A phenylalanine on a helix, with tyrosines, histidines and leucines for company, marks the site of interest on this target, a bacterial PadR family transcriptional regulator. The binder is a nanobody, numbered sequentially along its chain rather than by an antibody scheme. All structures and binding changes described here come from computational prediction, with no laboratory measurement.

Target sequence: MDNKVLRKLFLGFIQIHILHHAKEEEIYGTWMLEELREHGYEISAGTLYPILHSMEKDKLLDKKEVNVDGKIRKYYSITNKGESVLNEARAKAYELFKEIN

Starting nanobody: QLQLVESGGGLVQAGGSLRLSCTASGSTSFMGWFRQGPGKEREFVAVIESMLSLTYYVDSVKGRFTISRDNAKNTLYLQMNSLKSEDTAVYYCAAVRGGLNARIYWGKGTRVTVSS

In silico complex, binder last:
């Protein structure tokens, strides 16, 4: 299988997972990192956190900052735009599967 | 390293059924089946994603084959019904684990022979 296809699949499903969980509840970076790893998506904080930032900038997620034990923690929840993207992304995931050889 | 062990292959008459299994030694983001018929290139059969259970099948097996997985057992299944002679192949379990440098892991394969 082409590693380029695996990379696209991996990145696409990371975003789908972020939106899925942010729809069900508020999420934060370290929680999401652990959740992805449990499902076989090995990703670093240095890769995940910029993705969360970008999704918030693109208005797919809303960010809320909360003081937790003297540190600011960033919580994310899904927006209406994010829900639309989630539904479209699920449909497009099948197209990526066609590139698996 | 991730290890994949297939089982369930065999000889079956056309119109018959077989169930293939593949056990992974750890969690995976995707698992799927590929097959290689005599004198042919390895071709995609079906894939399932671990979290949302999204599935995709090659057109030639739709409605006849069903892919599923048991995440607690790290086990992938392929239920093959209404088998045809053209389904004769070595079936390979495949799985994906890793980050942006993810790689595909392959089993050794299990042979399915469909006799007329």
């Amino acid at each position: 299988m082409d590693n380029k296809v695996l990379r696209k699949l991996f990145l696409g499903f990371i975003q789908i997972h972020i939106l899925h969980h942010a729809k069900e509840e508020e999420i934060y970076g370290t929680w999401m990192l652990e959740e992805l790893r449990e499902h076989g998506y090995e990703i670093s904080a240095g890769t995940l956190y910029p993705i969360l930032h970008s999704m918030e900038k693109d208005k797919l997620l809303d960010k809320k900052e909360v003081n937790v034990d003297g540190k600011i923690r960033k919580y994310y929840s899904i927006t209406n735009k994010g829900e639309s993207v989630l539904n479209e992304a699920r449909a497009k995931a099948y197209e990526l599967f066609k590139e698996i050889n | 390293q991730l290890q994949l062990v297939e089982s369930g292959g065999g000889l079956v008459q056309a119109g018959g059924s077989l169930r293939l299994s593949c056990t992974a030694s750890g969690s995976t983001s995707f698992m799927g089946w590929f097959r290689q018929g005599p004198g042919k290139e390895r071709e995609f059969v079906a894939v399932i994603e671990s979290m949302l259970s999204l599935t995709y099948y090659v057109d030639s097996v739709k409605g006849r084959f069903t892919i599923s997985r048991d995440n607690a057992k790290n086990t992938l299944y392929l239920q093959m019904n209404s088998l045809k002679s053209e389904d004769t192949a070595v079936y390979y379990c495949a799985a994906v684990r890793g980050g942006l440098n993810a790689r595909i892991y392959w089993g050794k394969g299990t042979r399915v022979t469909v006799s007329s």

## Step 1: positions 49 and 98

What happens with methionine in place of the nanobody's Glu49 and histidine in place of Gly98? The starting design has no reliable pose, so their original contacts are unknown. The pair ranks lower and is dropped. The variant cannot be placed either, leaving the cause open.

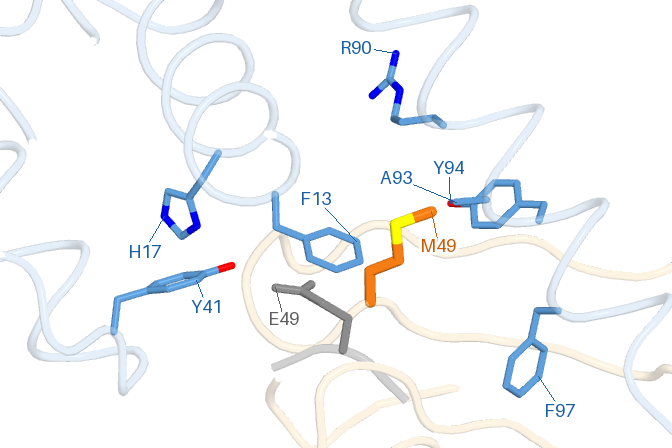
Methionine (orange) in place of Glu49 (gray), with target residues in blue, including Phe13, His17 and Tyr41. Here and below, any dashes link polar atoms that lie close in one sampled model; a bond that most other predictions lack is treated as absent in the text.

## Step 2: positions 98 and 100

How does the starting design respond to a more polar loop, with asparagine in place of Gly98 and arginine in place of Leu100? The calculation disfavors the combination. The pose remains uncertain, and neither mutation can be blamed alone.

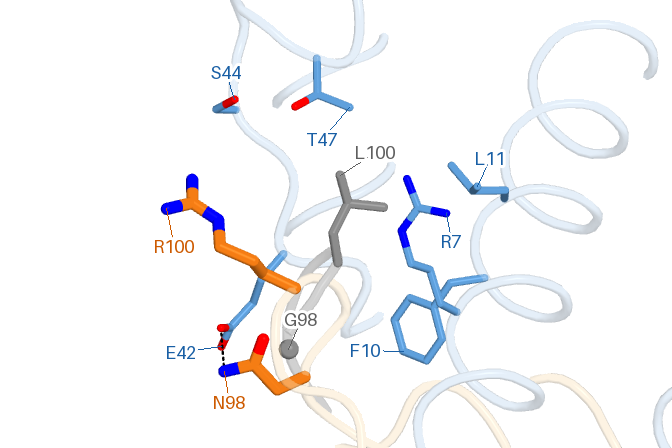
Asparagine in place of Gly98 and arginine in place of Leu100, with target Arg7, Phe10 and Glu42.

## Step 3: position 99

What about isoleucine in place of Gly99, whose partners are also unknown? Predicted affinity falls. A branched side chain may restrict the loop, but there are no dependable contacts to support that guess.

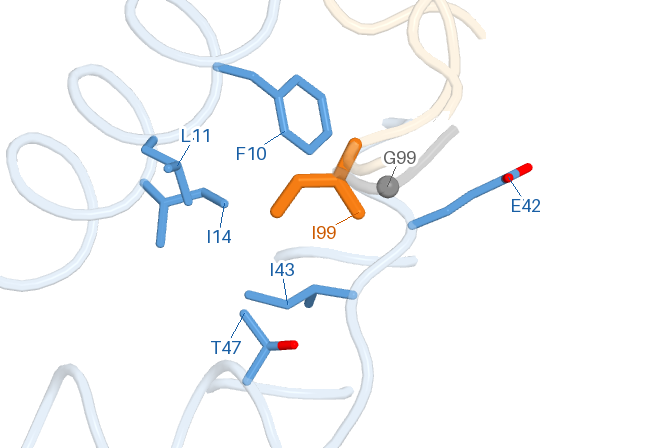
Isoleucine in place of Gly99, with target Phe10, Leu11 and Glu42.

## Step 4: position 100

Does methionine in place of Leu100, one hydrophobic side chain for another, make a difference? The ranking hardly moves and the pose is still unresolved. The starting sequence remains the best design so far.

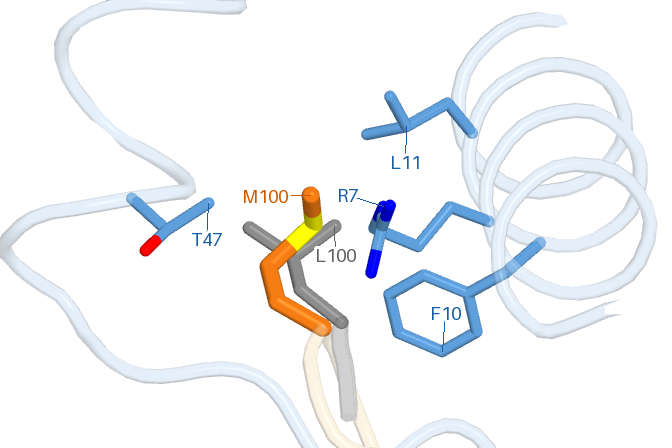
Methionine in place of Leu100, with target Arg7, Phe10 and Leu11.

## Step 5: position 96

What does one extra carbon do, with isoleucine in place of Val96? The design ranks higher, and the mutation is kept. A credible pose now emerges, with Ile96 resting against the target's Leu6. The longer side chain probably reaches this hydrophobic neighbor more easily.

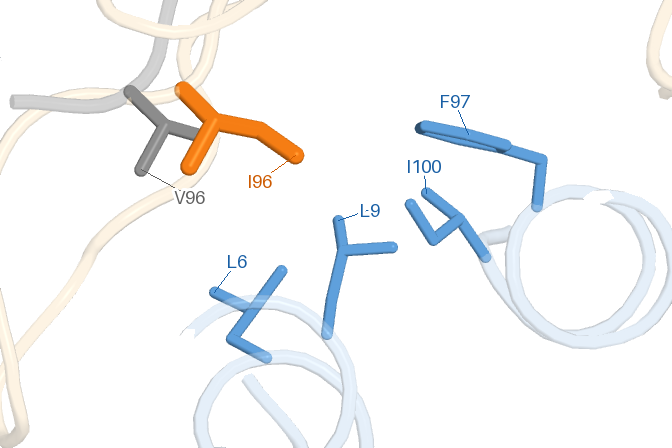
Isoleucine in place of Val96, with target Leu6, Leu9, Phe97 and Ile100.

## Step 6: position 51

The nanobody's Met51 lies against target His17, His21, Glu35, Leu36 and His39. What follows from serine in place of Met51? Predicted affinity rises, and serine is carried forward.

Of those partners Ser51 keeps only His39, while the nanobody's Leu54 gains contact with target Arg90. A small polar residue may suit this largely polar patch better: touching more of the target need not mean fitting it well.

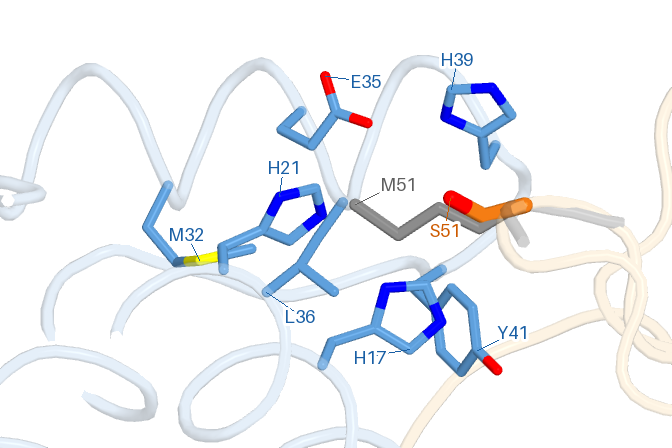
Serine in place of Met51, with target His17, His21, Glu35 and His39.

## Step 7: position 47

Val47 of the nanobody touches target Phe97. How does tyrosine in place of Val47 fare beside that ring? It ranks far lower than the best design so far, and the pose becomes unreliable. The likely reason is that a space suited to valine cannot hold an aromatic ring.

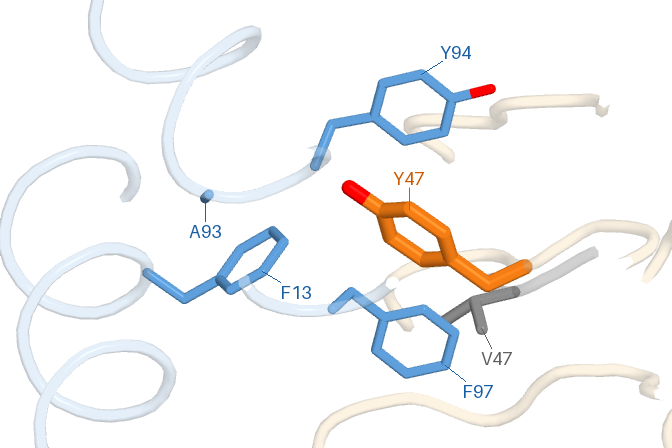
Tyrosine in place of Val47, with target Phe13, Tyr94 and Phe97.

## Step 8: position 104

The nanobody's Ile104 only grazes target Leu6 and Ile100. What is the effect of valine in place of Ile104? It is predicted to destabilize the complex, so isoleucine stays. Valine actually sits more snugly against both target residues, so the contacts do not explain the result.

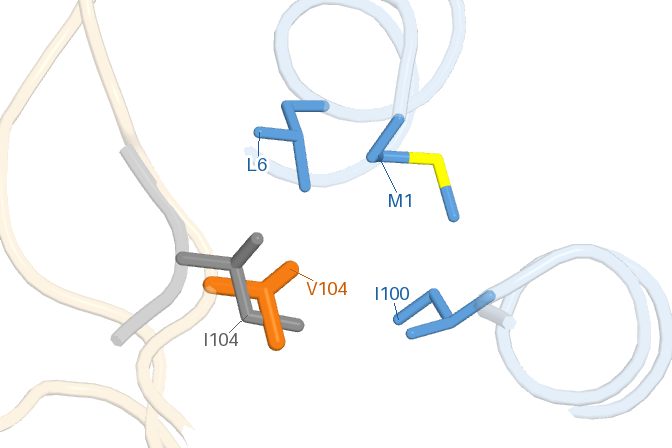
Valine in place of Ile104, with target Met1, Leu6 and Ile100.

## Step 9: positions 54 and 99

In the nanobody, Leu54 leans on target Arg90, and Gly99 brushes target Phe10 and Glu42. What comes of isoleucine in place of Leu54 together with serine in place of Gly99? The pair is favored by the calculation, and both are kept.

Their own contacts are much as before. Elsewhere, nanobody Arg97 forms a salt bridge with target Glu42, Gly98 makes a backbone hydrogen bond with target Gly40, and Tyr56 settles against target Arg90, while Leu100 leaves target Arg7. The benefit may come from repositioned neighbors, though neither mutation can be credited alone.

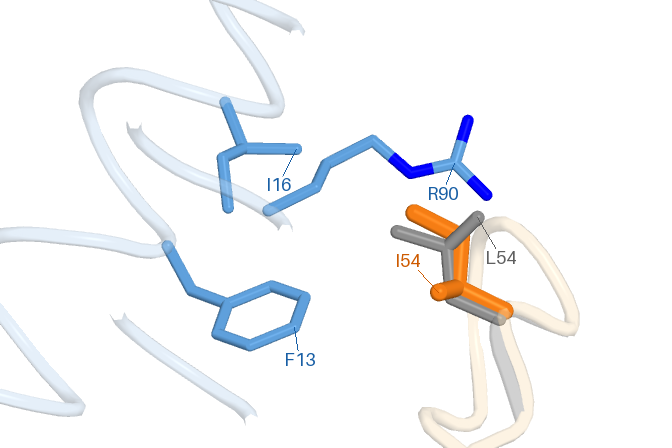
Isoleucine in place of Leu54, with target Phe13, Ile16 and Arg90.

## Step 10: positions 51 and 98

Nanobody Ser51 touches target His39, and Gly98 pairs its backbone with target Gly40 and Glu42. What happens with methionine in place of Ser51 and leucine in place of Gly98? Predicted affinity falls, and neither is retained.

Met51 recovers its former partners, and Leu98 keeps the backbone bonds while reaching target Leu9, Phe10 and Tyr41. Other contacts shift, with nanobody Phe30 losing target Tyr41 and Glu49 losing target Phe13. Step 6 makes methionine a plausible culprit, leaving leucine's own effect unknown.

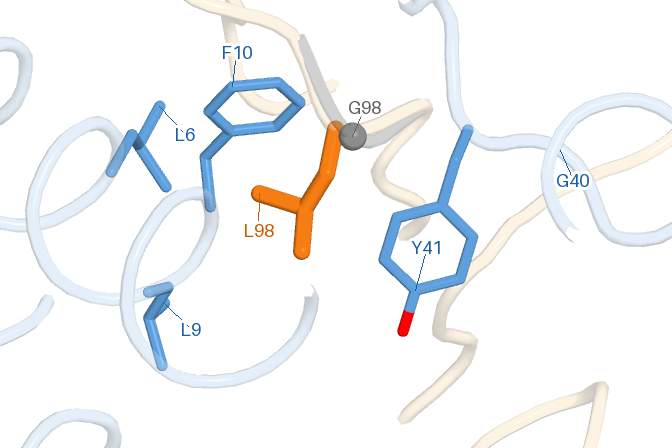
Leucine in place of Gly98, with target Leu9, Phe10, Gly40 and Tyr41.

## Step 11: position 52

The nanobody's Leu52 sits against target His17 and His20. Does valine in place of Leu52 change anything? The calculation strongly disfavors it. Val52 retains His20 but loses His17, and nanobody contacts around target Tyr94 rearrange. Leucine's length is probably needed to span both histidine rings.

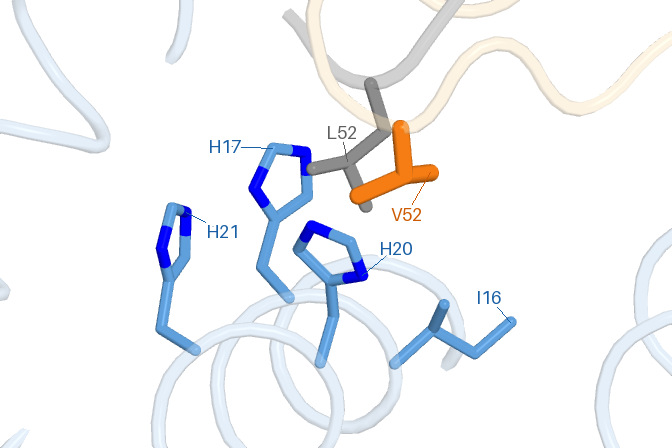
Valine in place of Leu52, with target Ile16, His17, His20 and His21.

## Step 12: position 49

Glu49 of the nanobody lies against target Phe13 and His17 and hydrogen-bonds to His17 and Tyr41. What does aspartate in place of Glu49 do, with the same charge on a shorter chain? Predicted affinity falls sharply.

Asp49 merely skims target His17 and Tyr94, and both hydrogen bonds are gone. Charge alone seems insufficient when the carboxylate cannot reach its partners.

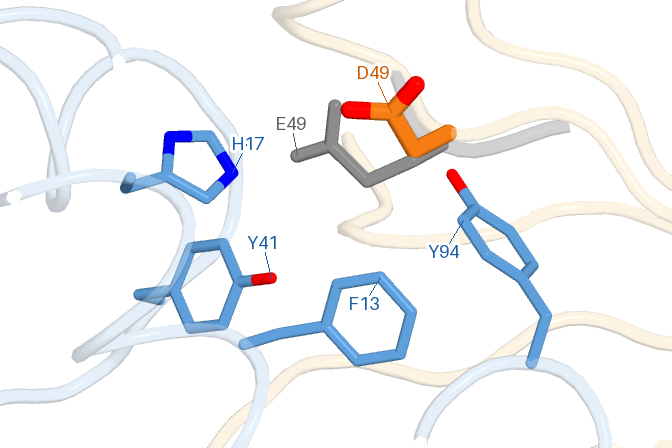
Aspartate in place of Glu49, with target Phe13, His17, Tyr41 and Tyr94.

## Step 13: position 102

Nanobody Ala102 rests on target Leu6. How does tyrosine in place of Ala102 compare? It ranks far lower, and the variant has no trustworthy pose. The ring plausibly crowds a helix that alanine's methyl group can approach closely.

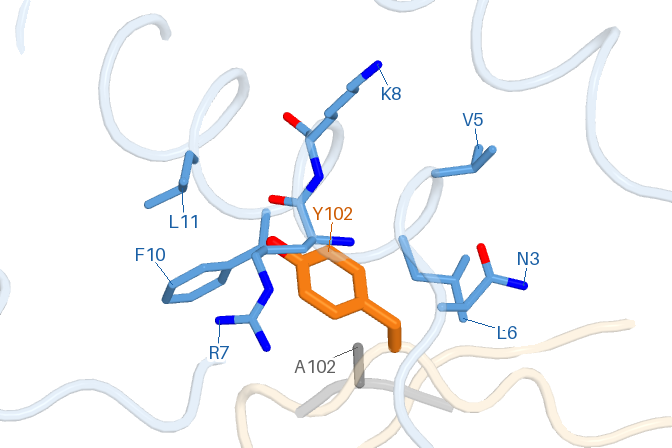
Tyrosine in place of Ala102, laid onto the earlier design's pose, with target Asn3, Leu6 and Arg7.

## Step 14: position 30

The nanobody's Phe30 contacts target Phe13, Tyr41 and Phe97. What results from arginine in place of Phe30? It is predicted to destabilize the complex severely, and the nanobody can no longer be placed with confidence. Losing a ring and burying a charge among aromatic side chains are both likely costs. The step 9 sequence remains the best design so far.

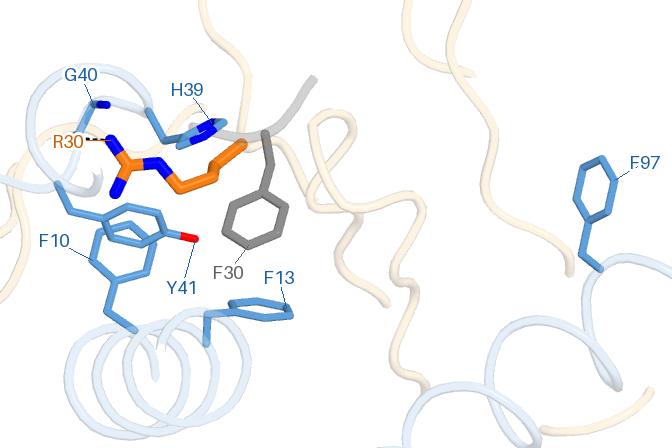
Arginine in place of Phe30, with target Phe13, Tyr41 and Phe97.

## Step 15: positions 28 and 54

Nanobody Thr28 makes only glancing contact with target His39 and Gly40, while Ile54 leans on target Arg90. What about tyrosine in place of Thr28 and tryptophan in place of Ile54? Together they are predicted to stabilize the complex, and both are kept.

Tyr28 stays peripheral, whereas Trp54 retains Arg90 and extends to target Phe13 and Ile16. Nanobody Asp59 gains a hydrogen bond to target Tyr94, as Tyr57 loses one to that residue and Ser50 loses one to target His39. Tryptophan's broad ring covering hydrophobic surface is an appealing explanation, but no variant separates the two mutations.

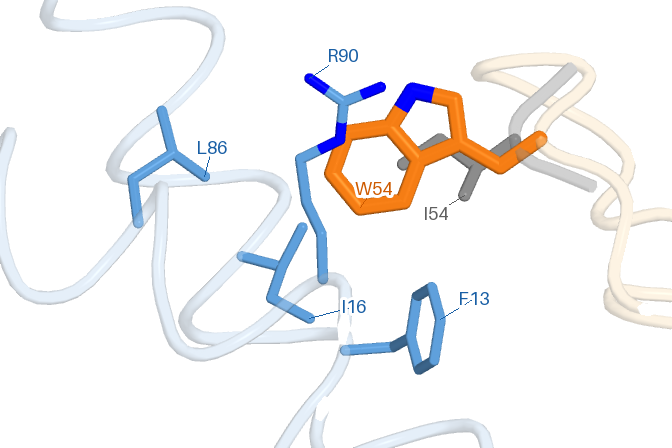
Tryptophan in place of Ile54, with target Phe13, Ile16, Leu86 and Arg90.

## Step 16: position 29

The nanobody's Ser29 touches target Tyr41. What does the longer glutamine in place of Ser29 do? Predicted affinity is essentially unchanged, so serine stays. Gln29 adds hydrogen bonds to target Tyr41 and the backbone of target Leu9, but the cost of ordering and desolvating its flexible side chain may cancel them.

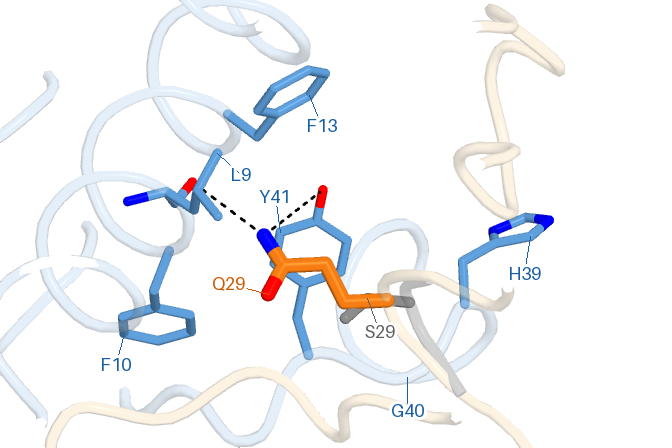
Glutamine in place of Ser29, with target Leu9, Phe10 and Tyr41.

## The resulting design

The best design overall comes from step 15, ranks far above the start and has a confidently predicted interface. Its new residues are Tyr28, Ser51, Trp54, Ile96 and Ser99.

Final nanobody: QLQLVESGGGLVQAGGSLRLSCTASGSYSFMGWFRQGPGKEREFVAVIESSLSWTYYVDSVKGRFTISRDNAKNTLYLQMNSLKSEDTAVYYCAAIRGSLNARIYWGKGTRVTVSS

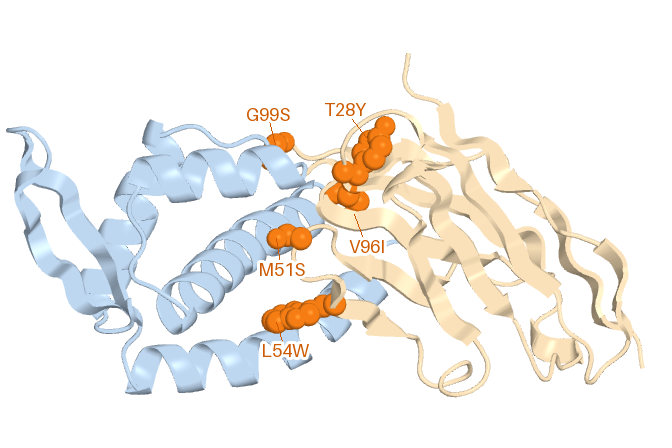
The whole final complex, with the target pale blue, the nanobody pale orange and side chains that differ from the start as orange spheres.

## What this target wants

The predictions favor an aromatic core, with nanobody Phe30, Phe44, Trp54 and Tyr56 covering the surface formed by target Phe13, Ile16, Arg90, Tyr94 and Phe97. Beside it, reach matters: glutamate at nanobody position 49 bonds to target His17 and Tyr41, and leucine at 52 spans target His17 and His20.

Around target Leu6, the favored nanobody residues are aliphatic: isoleucine at 96 and 104, and alanine at 102. The target loop from Gly40 to Glu42 takes polar partners, namely the backbone of nanobody Gly98 and the positive charge of Arg97.

In the nanobody, the predictions argue against shortening residues 49, 52 or 104, putting tyrosine at the compact positions 47 and 102, placing arginine at 30, or choosing methionine over serine at 51.